Design review: a minibinder against archaeal translation initiation factor 1A

Target sequence: MPKKKYKSHEVIEIKDVRVPIEGEVLGVVERMVGNDKLVVNCTDGKTRLARIRGKFKKKVWIRNGDIVLVAPWDFQDDRADIVWRYNEGEVKWLKSRGYLSGLNV

Starting binder, 77 residues: GEEEEDREILRELRRLLEEAKSEEDFLWDMHAYMRGYRGSRAGREVKRELKKYSTIASAYRAAKRFIRRLARRVAAQ

Structure prediction before any mutation:
């Protein structure tokens, strides 16, 4: 009986792109409004005033058109904190999986 | 447990209140901190109480009332 030929090499592609969990939502930065605040249009159809914290600001430049992950306030849902900014590769991944549906991006 | 979480939360919320430059700045910082305690008794309480209020000033007053209640609870431990 012929032996089955096994491939000795497997390419496992795991893209560890951060996705929203409970209390988080994706959005696109519409404009900067000063005092470390920005307007973000979110995938749930809401526009939020979001804060970028100084520690995060030192590490990451955020510009209009960037895709971000925000954490809305539990008690005033139109305000949020920026918790992540996606790079170009991550944005392409998010788009390919349908995570950015509803955004004009 | 819950008692240890209450003490941690009280300590930090008092610090944030003391250091805040405005009512709104306090609320921004409190939200950021309390995200780590969403499952806690205190986290559920603050969410429930502050959701009643739609302005910064009213939410701030509610947050201060919550801190006072938390302090009394911790003192009774």
């Amino acid at each position: 009986m012929p032996k089955k030929k096994y491939k000795s090499h497997e390419v496992i592609e795991i893209k560890d792109v951060r996705v929203p969990i409970e209390g988080e939502v994706l959005g696109v930065v519409e404009r900067m409004v000063g005092n470390d605040k920005l307007v973000v249009n979110c995938t749930d159809g809401k526009t939020r005033l979001a804060r970028i914290r100084g520690k995060f600001k030192k590490k990451v430049w955020i510009r209009n058109g960037d895709i971000v992950l925000v954490a809305p306030w539990d008690f005033q849902d139109d305000r949020a904190d920026i918790v992540w900014r996606y790079n170009e590769g991550e944005v392409k991944w998010l788009k390919s999986r349908g995570y950015l549906s509803g955004l004009n991006v | 447990g819950e008692e240890e979480e209450d003490r941690e939360i009280l300590r930090e919320l008092r610090r944030l209140l003391e250091e805040a430059k405005s009512e709104e700045d306090f609320l921004w910082d409190m939200h950021a901190y309390m995200r780590g305690y969403r499952g806690s008794r205190a986290g559920r309480e603050v969410k429930r109480e502050l959701k009643k209020y739609s302005t910064i000033a009213s939410a701030y007053r509610a947050a201060k009332r919550f801190i006072r209640r938390l302090a009394r609870r911790v003192a009774a431990q």

The site on initiation factor 1A combined a strand surface (K37, L49, A50, R51, A71, R79 and A80) with a loop carrying W73, D74 and F75. The starting binder met it mainly through helix 2. Binder W28 lay across the strands and against target W73, while binder E24 and D29 formed salt bridges with target R79 and R51. Helices 3 and 4 added packing against the target loop.

All structures and binding effects described here were computed, not measured. Each round edited the baseline, meaning the best design up to that point.

Round 1. The edit was T55S, at a binder loop residue that only grazed target Q76. Modeling suggested that the binder retained its affinity for the target. S55 made no steady contact, and the lost methyl group probably mattered little so far out on the rim. The baseline was unchanged.

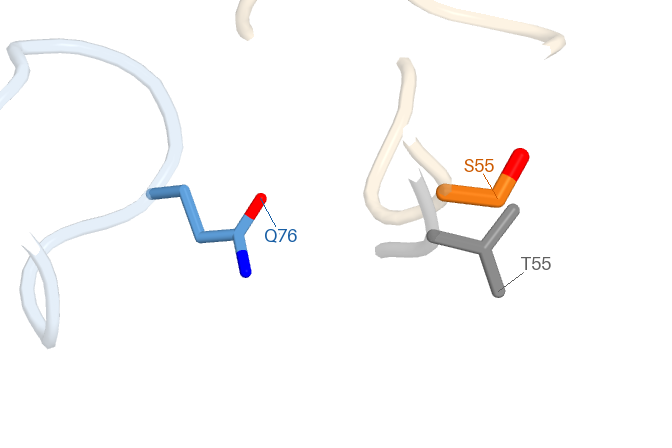
Binder edit T55S beside target Q76, with the old side chain gray, the new one orange and target residues blue. Throughout, dashed lines are the polar contacts of just the one model drawn; the text follows the consensus of the predictions, so the two can differ.

Round 2. The edit was H31Q, in helix 2, where histidine packed on target W73 and hydrogen-bonded to the backbone of target A71. Predicted affinity for the target improved greatly. Q31 packed against target W73, D74 and F75, and hydrogen-bonded to both the backbone and side chain of D74. A flexible amide that both donates and accepts hydrogen bonds apparently fitted this loop better than a rigid ring. This design became the baseline.

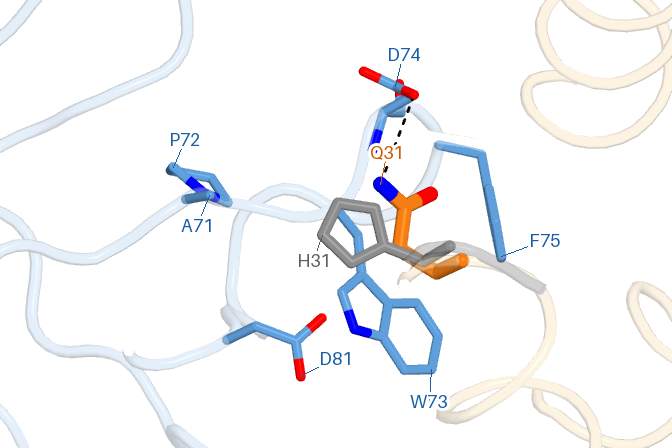
Binder edit H31Q with target A71, P72, W73, D74, F75 and D81.

Round 3. Y53Q replaced a binder loop tyrosine that brushed target F75 and Q76. Carrying it, the binder was predicted to bind worse than the baseline. Q53 had no steady contact, binder M30 left target F75, and binder Q31 lost its packing and side-chain bond with target D74. The effect may have been indirect and dependent on neighboring residues. The edit was not kept.

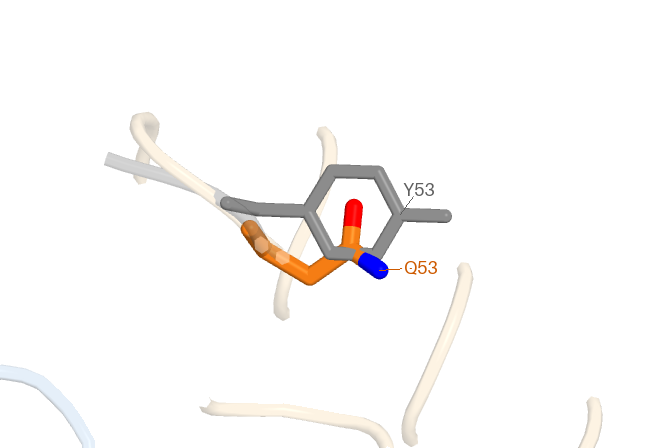
Close-up of binder edit Y53Q.

Round 4. L27F, Q31H and T55S were made together. In helix 2, L27 had packed on target W73 and F75, and Q31 had held the same loop through D74; T55 had grazed target Q76. Modeling suggested a large loss of affinity. No reliable pose emerged, so contacts could not explain it. Undoing the gain of round 2 was a plausible contributor, but no edit was isolated. The baseline stood.

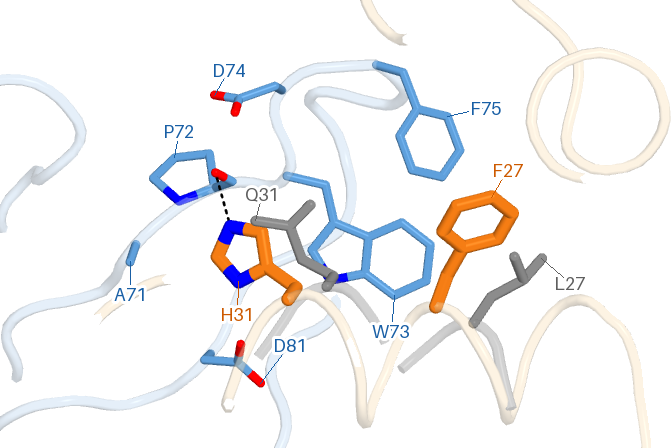
Binder edits Q31H and L27F with target A71, P72, W73, D74, F75 and D81.

Round 5. L27F and Q31H, at the two positions facing target W73 and F75, were combined with Y53Q at the edge of that loop. Predicted affinity worsened. F27 and H31 both packed on the two target rings, but the hydrogen bonds from position 31 to target D74 were gone, as was binder R38's salt bridge to it. Ring packing apparently did not replace those polar contacts. The set was discarded.

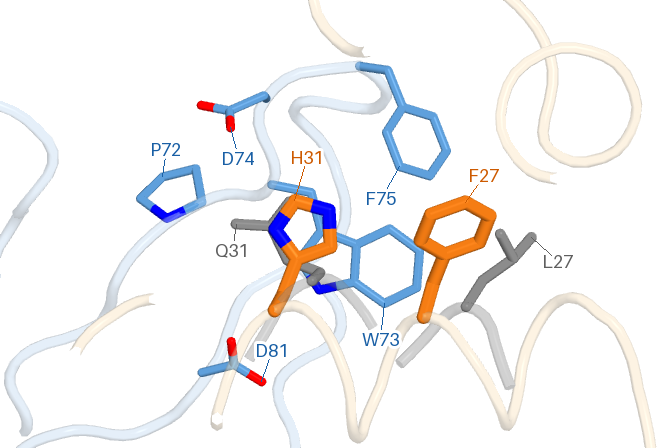
Binder edits Q31H and L27F with target P72, W73, D74, F75 and D81.

Round 6. E2D shortened a helix 1 residue with no steady target contact, and Q31H replaced the glutamine bonded to target D74. With both, the binder was expected to bind worse than the baseline. H31 packed only on target W73, while binder M30 and I56 lost their packing on the target loop. Since D2 also made no contact, position 31 was the likelier cause. Neither edit was kept.

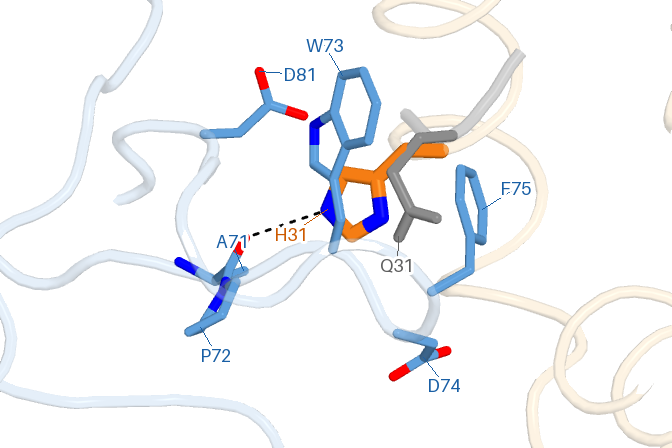
Binder edit Q31H with target A71, P72, W73, D74, F75 and D81.

Round 7. The edits were L27F, V46I and Y53Q. L27 had packed on target W73 and F75, V46 in helix 3 had no steady target contact, and Y53 had brushed the target loop. Modeling suggested that the binder gained affinity. F27 met the same two rings, while I46 and Q53 stayed off the target. Binder Q31 kept its bond to the backbone of target D74 but lost the side-chain one. Aromatic packing by F27 or better internal packing by I46 may have helped, though neither was tested alone. All three edits entered the baseline, including Y53Q, which had been unfavorable by itself.

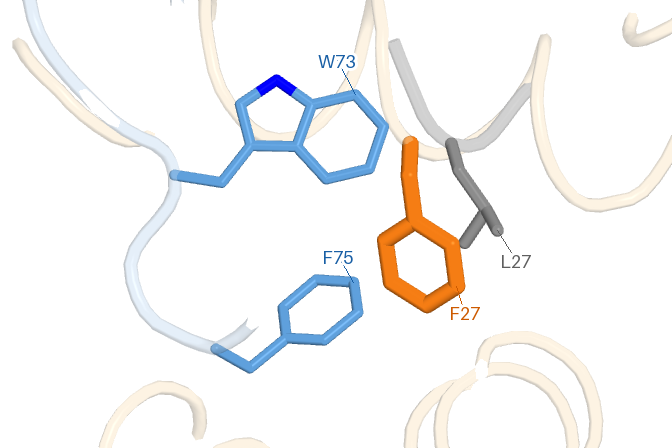
Binder edit L27F with target W73 and F75.

Round 8. Q31H was made alone, replacing the residue that packed along target W73, D74 and F75 and bonded to the D74 backbone. Predicted affinity worsened sharply. H31 packed on target A71 and W73 and hydrogen-bonded to target D81 and the backbone of target P72. These new bonds did not compensate, which suggested that engaging the loop at D74 mattered more than simply having polar partners. Q31 stayed.

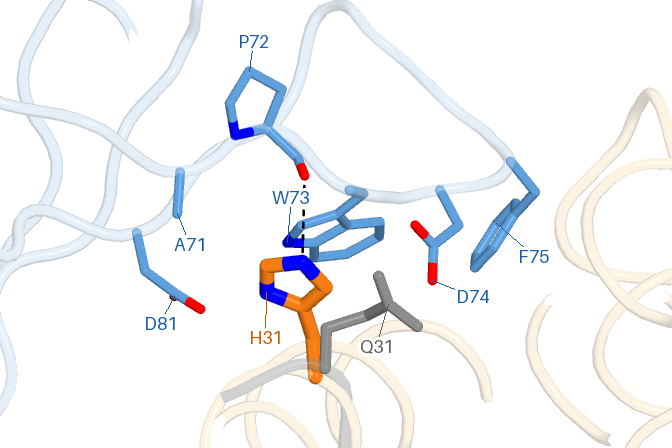
Binder edit Q31H with target A71, P72, W73, D74, F75 and D81.

Round 9. F27L and Q31H restored the starting residues at two positions that packed on target W73 and F75. Carrying them, the binder was predicted to bind far worse than the baseline. Both kept W73 but lost F75, and H31 bonded to the backbone of target P72 instead of D74. Q31H alone had already caused a large drop, so this said little about leucine versus phenylalanine. The baseline stood.

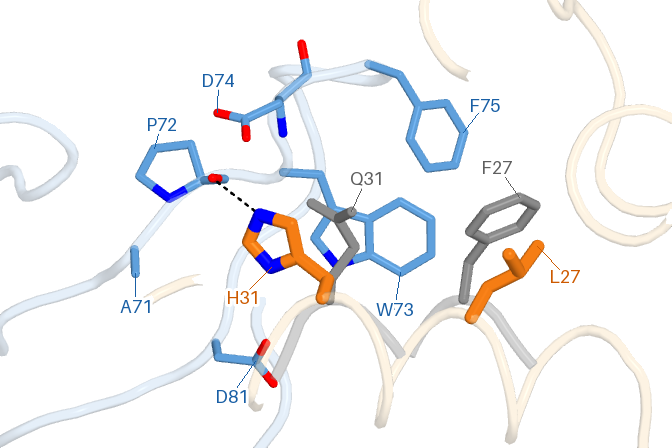
Binder edits Q31H and F27L with target A71, P72, W73, D74, F75 and D81.

Round 10. W28Y changed the helix 2 residue that lay against target K37, L49, A50, R51, W73 and R79. Modeling suggested a loss of affinity. Y28 gained hydrogen bonds to target R79 and the backbone of target L49, but no longer packed on L49 or A50. The broader indole probably covered this patch better, where the long stems of lysine and arginine add to the nonpolar surface. W28 was retained.

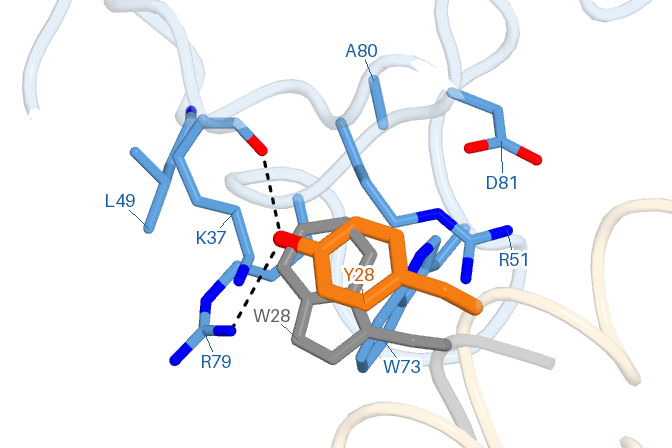
Binder edit W28Y with target K37, L49, R51, W73, R79, A80 and D81.

Round 11. The edit was L50F, at a helix 3 leucine packed on target F75. Predicted affinity worsened. F50 still met F75, but binder Q31 lost its packing on target D74 and F75 and its bond to the D74 backbone. The bulkier ring may have shifted the target loop away from helix 2. L50 stayed.

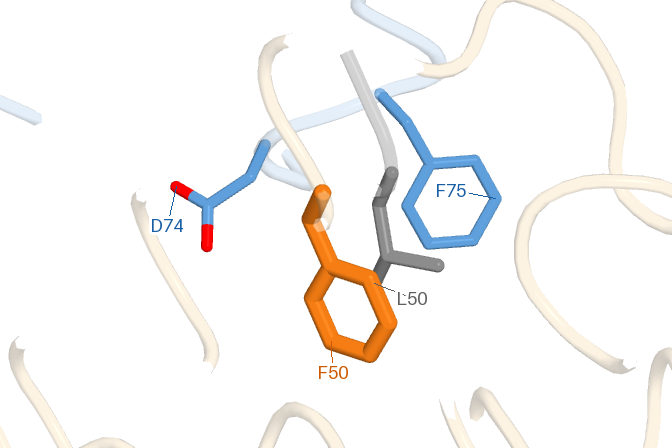
Binder edit L50F with target D74 and F75.

Round 12. F27G and L50M changed two binder residues that packed on target F75, with F27 also meeting target W73. The resulting binder was expected to bind far worse than the baseline, and it could not be placed reliably on the target. Glycine removes the packing surface and tends to destabilize helices, which made it the likelier cause, although methionine could have contributed. Both edits were dropped.

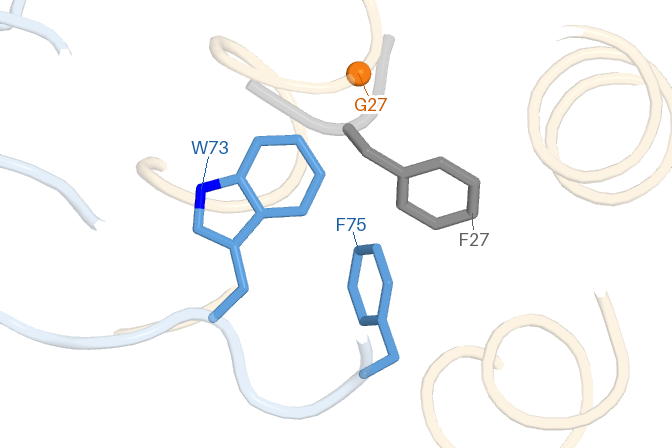
Binder edit F27G with target W73 and F75.

Round 13. E24R reversed the charge of the binder's helix 2 glutamate, which had formed a salt bridge with target R79. Modeling suggested a large loss of affinity. There was no trustworthy pose to inspect, but exchanging attraction for repulsion beside R79 was the likely reason. The glutamate was kept.

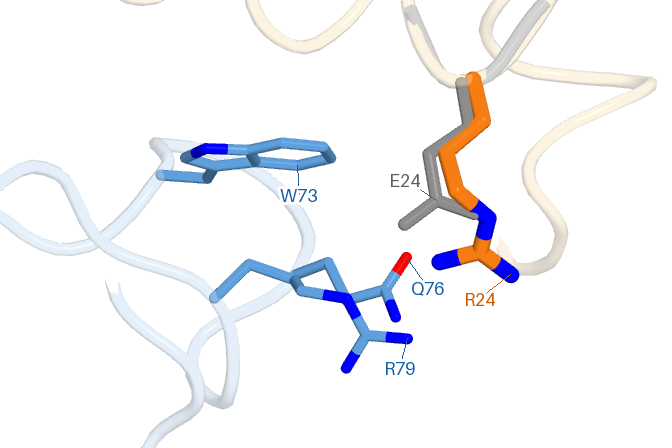
Binder edit E24R, overlaid on the baseline pose, with target W73, Q76 and R79.

Round 14. R35S and R38V removed two binder arginines. R35 in helix 2 had packed on target A71, and R38 in the following loop had formed a salt bridge with target D74. Predicted affinity worsened. Neither shorter side chain made steady contact. Binder K47 took over the salt bridge, but binder Q31 came away from target D74 and F75. Lost reach was a plausible cause, though the two edits could not be separated. The baseline stood.

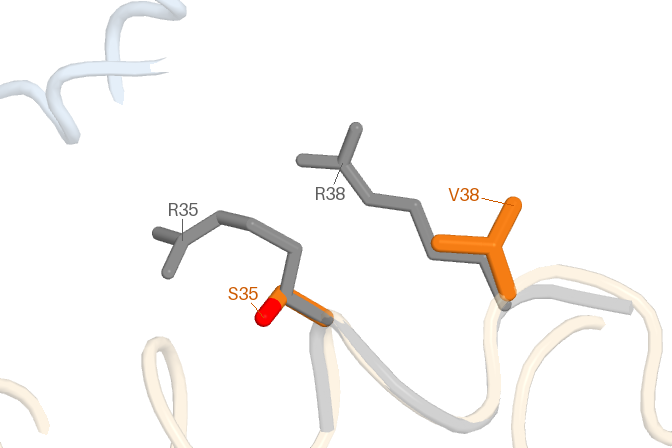
Binder edits R35S and R38V, with the old binder overlaid on the new pose.

Round 15. M30F and Y37K in helix 2 were combined with T55S, all at binder positions then lacking steady target contact. Carrying them, the binder was predicted to bind worse than the baseline. S55 grazed target F75 and the other two stayed clear, yet binder Q31 again lost target D74 and F75. The edited residues' contacts did not explain this; altered packing within the binder was one possibility. The set was discarded.

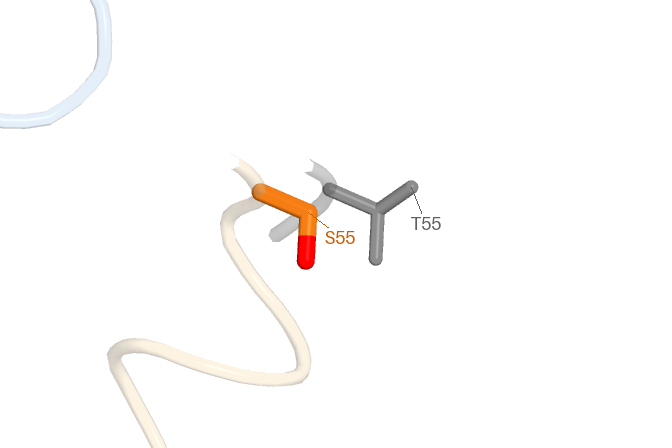
Close-up of binder edit T55S.

Round 16. A32Y and A59I enlarged two binder alanines, A32 in helix 2 against target R53 and A59 in helix 4 against target F75. Modeling suggested a large loss of affinity, and no dependable pose was found. Alanines in contact with the target often mark tight spaces, so crowding at either position could have been responsible. Neither edit was kept.

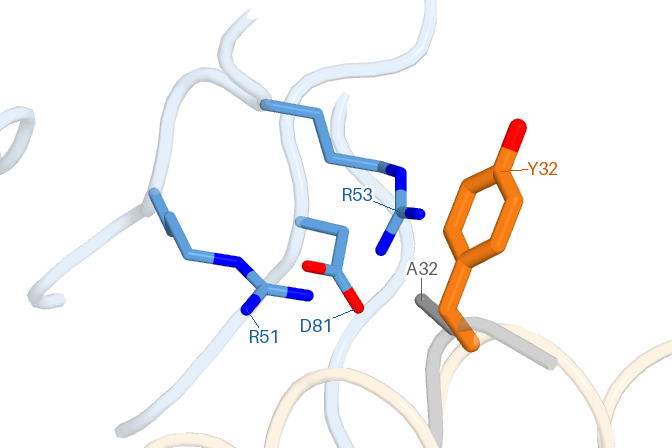
Binder edit A32Y with target R51, R53 and D81.

Round 17. A32S and R35Y changed helix 2 residues that had packed on target R53 and A71, respectively. Predicted affinity improved greatly. The backbone of S32 hydrogen-bonded to target D81. Y35 packed on target A71 and V83 and hydrogen-bonded to target R18 and E24. Binder Q31 regained its side-chain bond to target D74 despite packing less on the loop. Tyrosine plausibly suited this mixed patch by covering its nonpolar residues and offering a neutral hydroxyl to both charges, but the credit belonged to the pair. Both edits were kept.

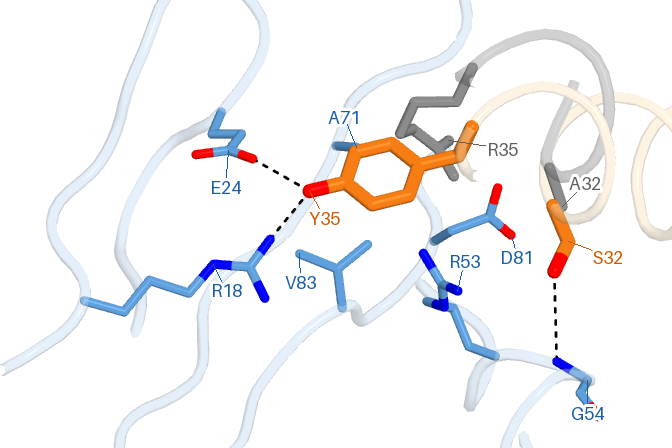
Binder edits R35Y and A32S with target R18, E24, R53, G54, A71, D81 and V83.

The round 17 design was the best overall, carrying L27F, H31Q, A32S, R35Y, V46I and Y53Q. Its interface was modeled with confidence, and it was predicted to bind far better than the starting binder.

Final sequence: GEEEEDREILRELRRLLEEAKSEEDFFWDMQSYMYGYRGSRAGREIKRELKKQSTIASAYRAAKRFIRRLARRVAAQ

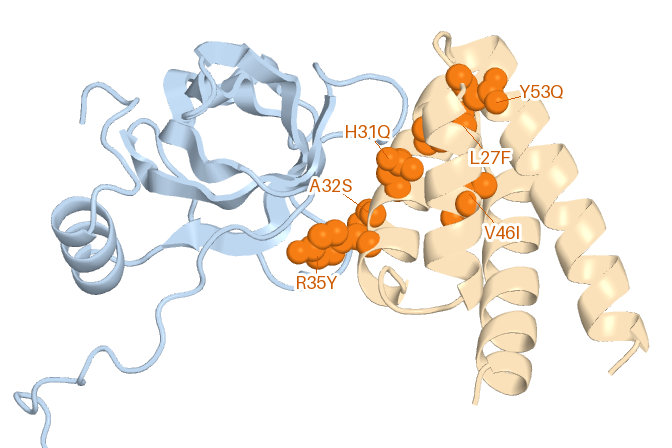
The final complex, with the target pale blue, the binder pale orange and side chains that differ from the start as orange spheres.

For this target, the predictions favored an interface carried by helix 2, with an acid at binder position 24 facing target R79, tryptophan at 28 across the strands, and glutamine at 31 bonded to target D74. Each was supported by a single-edit comparison. They also favored, as parts of combined edits, phenylalanine at 27 against target W73 and F75, a small serine at 32, and tyrosine at 35 over target A71 and V83. Binder D29 paired with target R51 but was never varied. From helices 3 and 4, binder K47 paired with target D74, while binder L50, I56 and A59 gave compact nonpolar support to target F75.

The predictions disfavored arginine at binder position 24, tyrosine at 28, histidine at 31 and phenylalanine at 50. Combined edits also argued for caution with glycine at 27, added bulk at 32 and 59, and shortening both 35 and 38. Extra hydrogen bonds did not generally help when they came at the cost of packing on the strands or of binder Q31's hold on the backbone of target D74.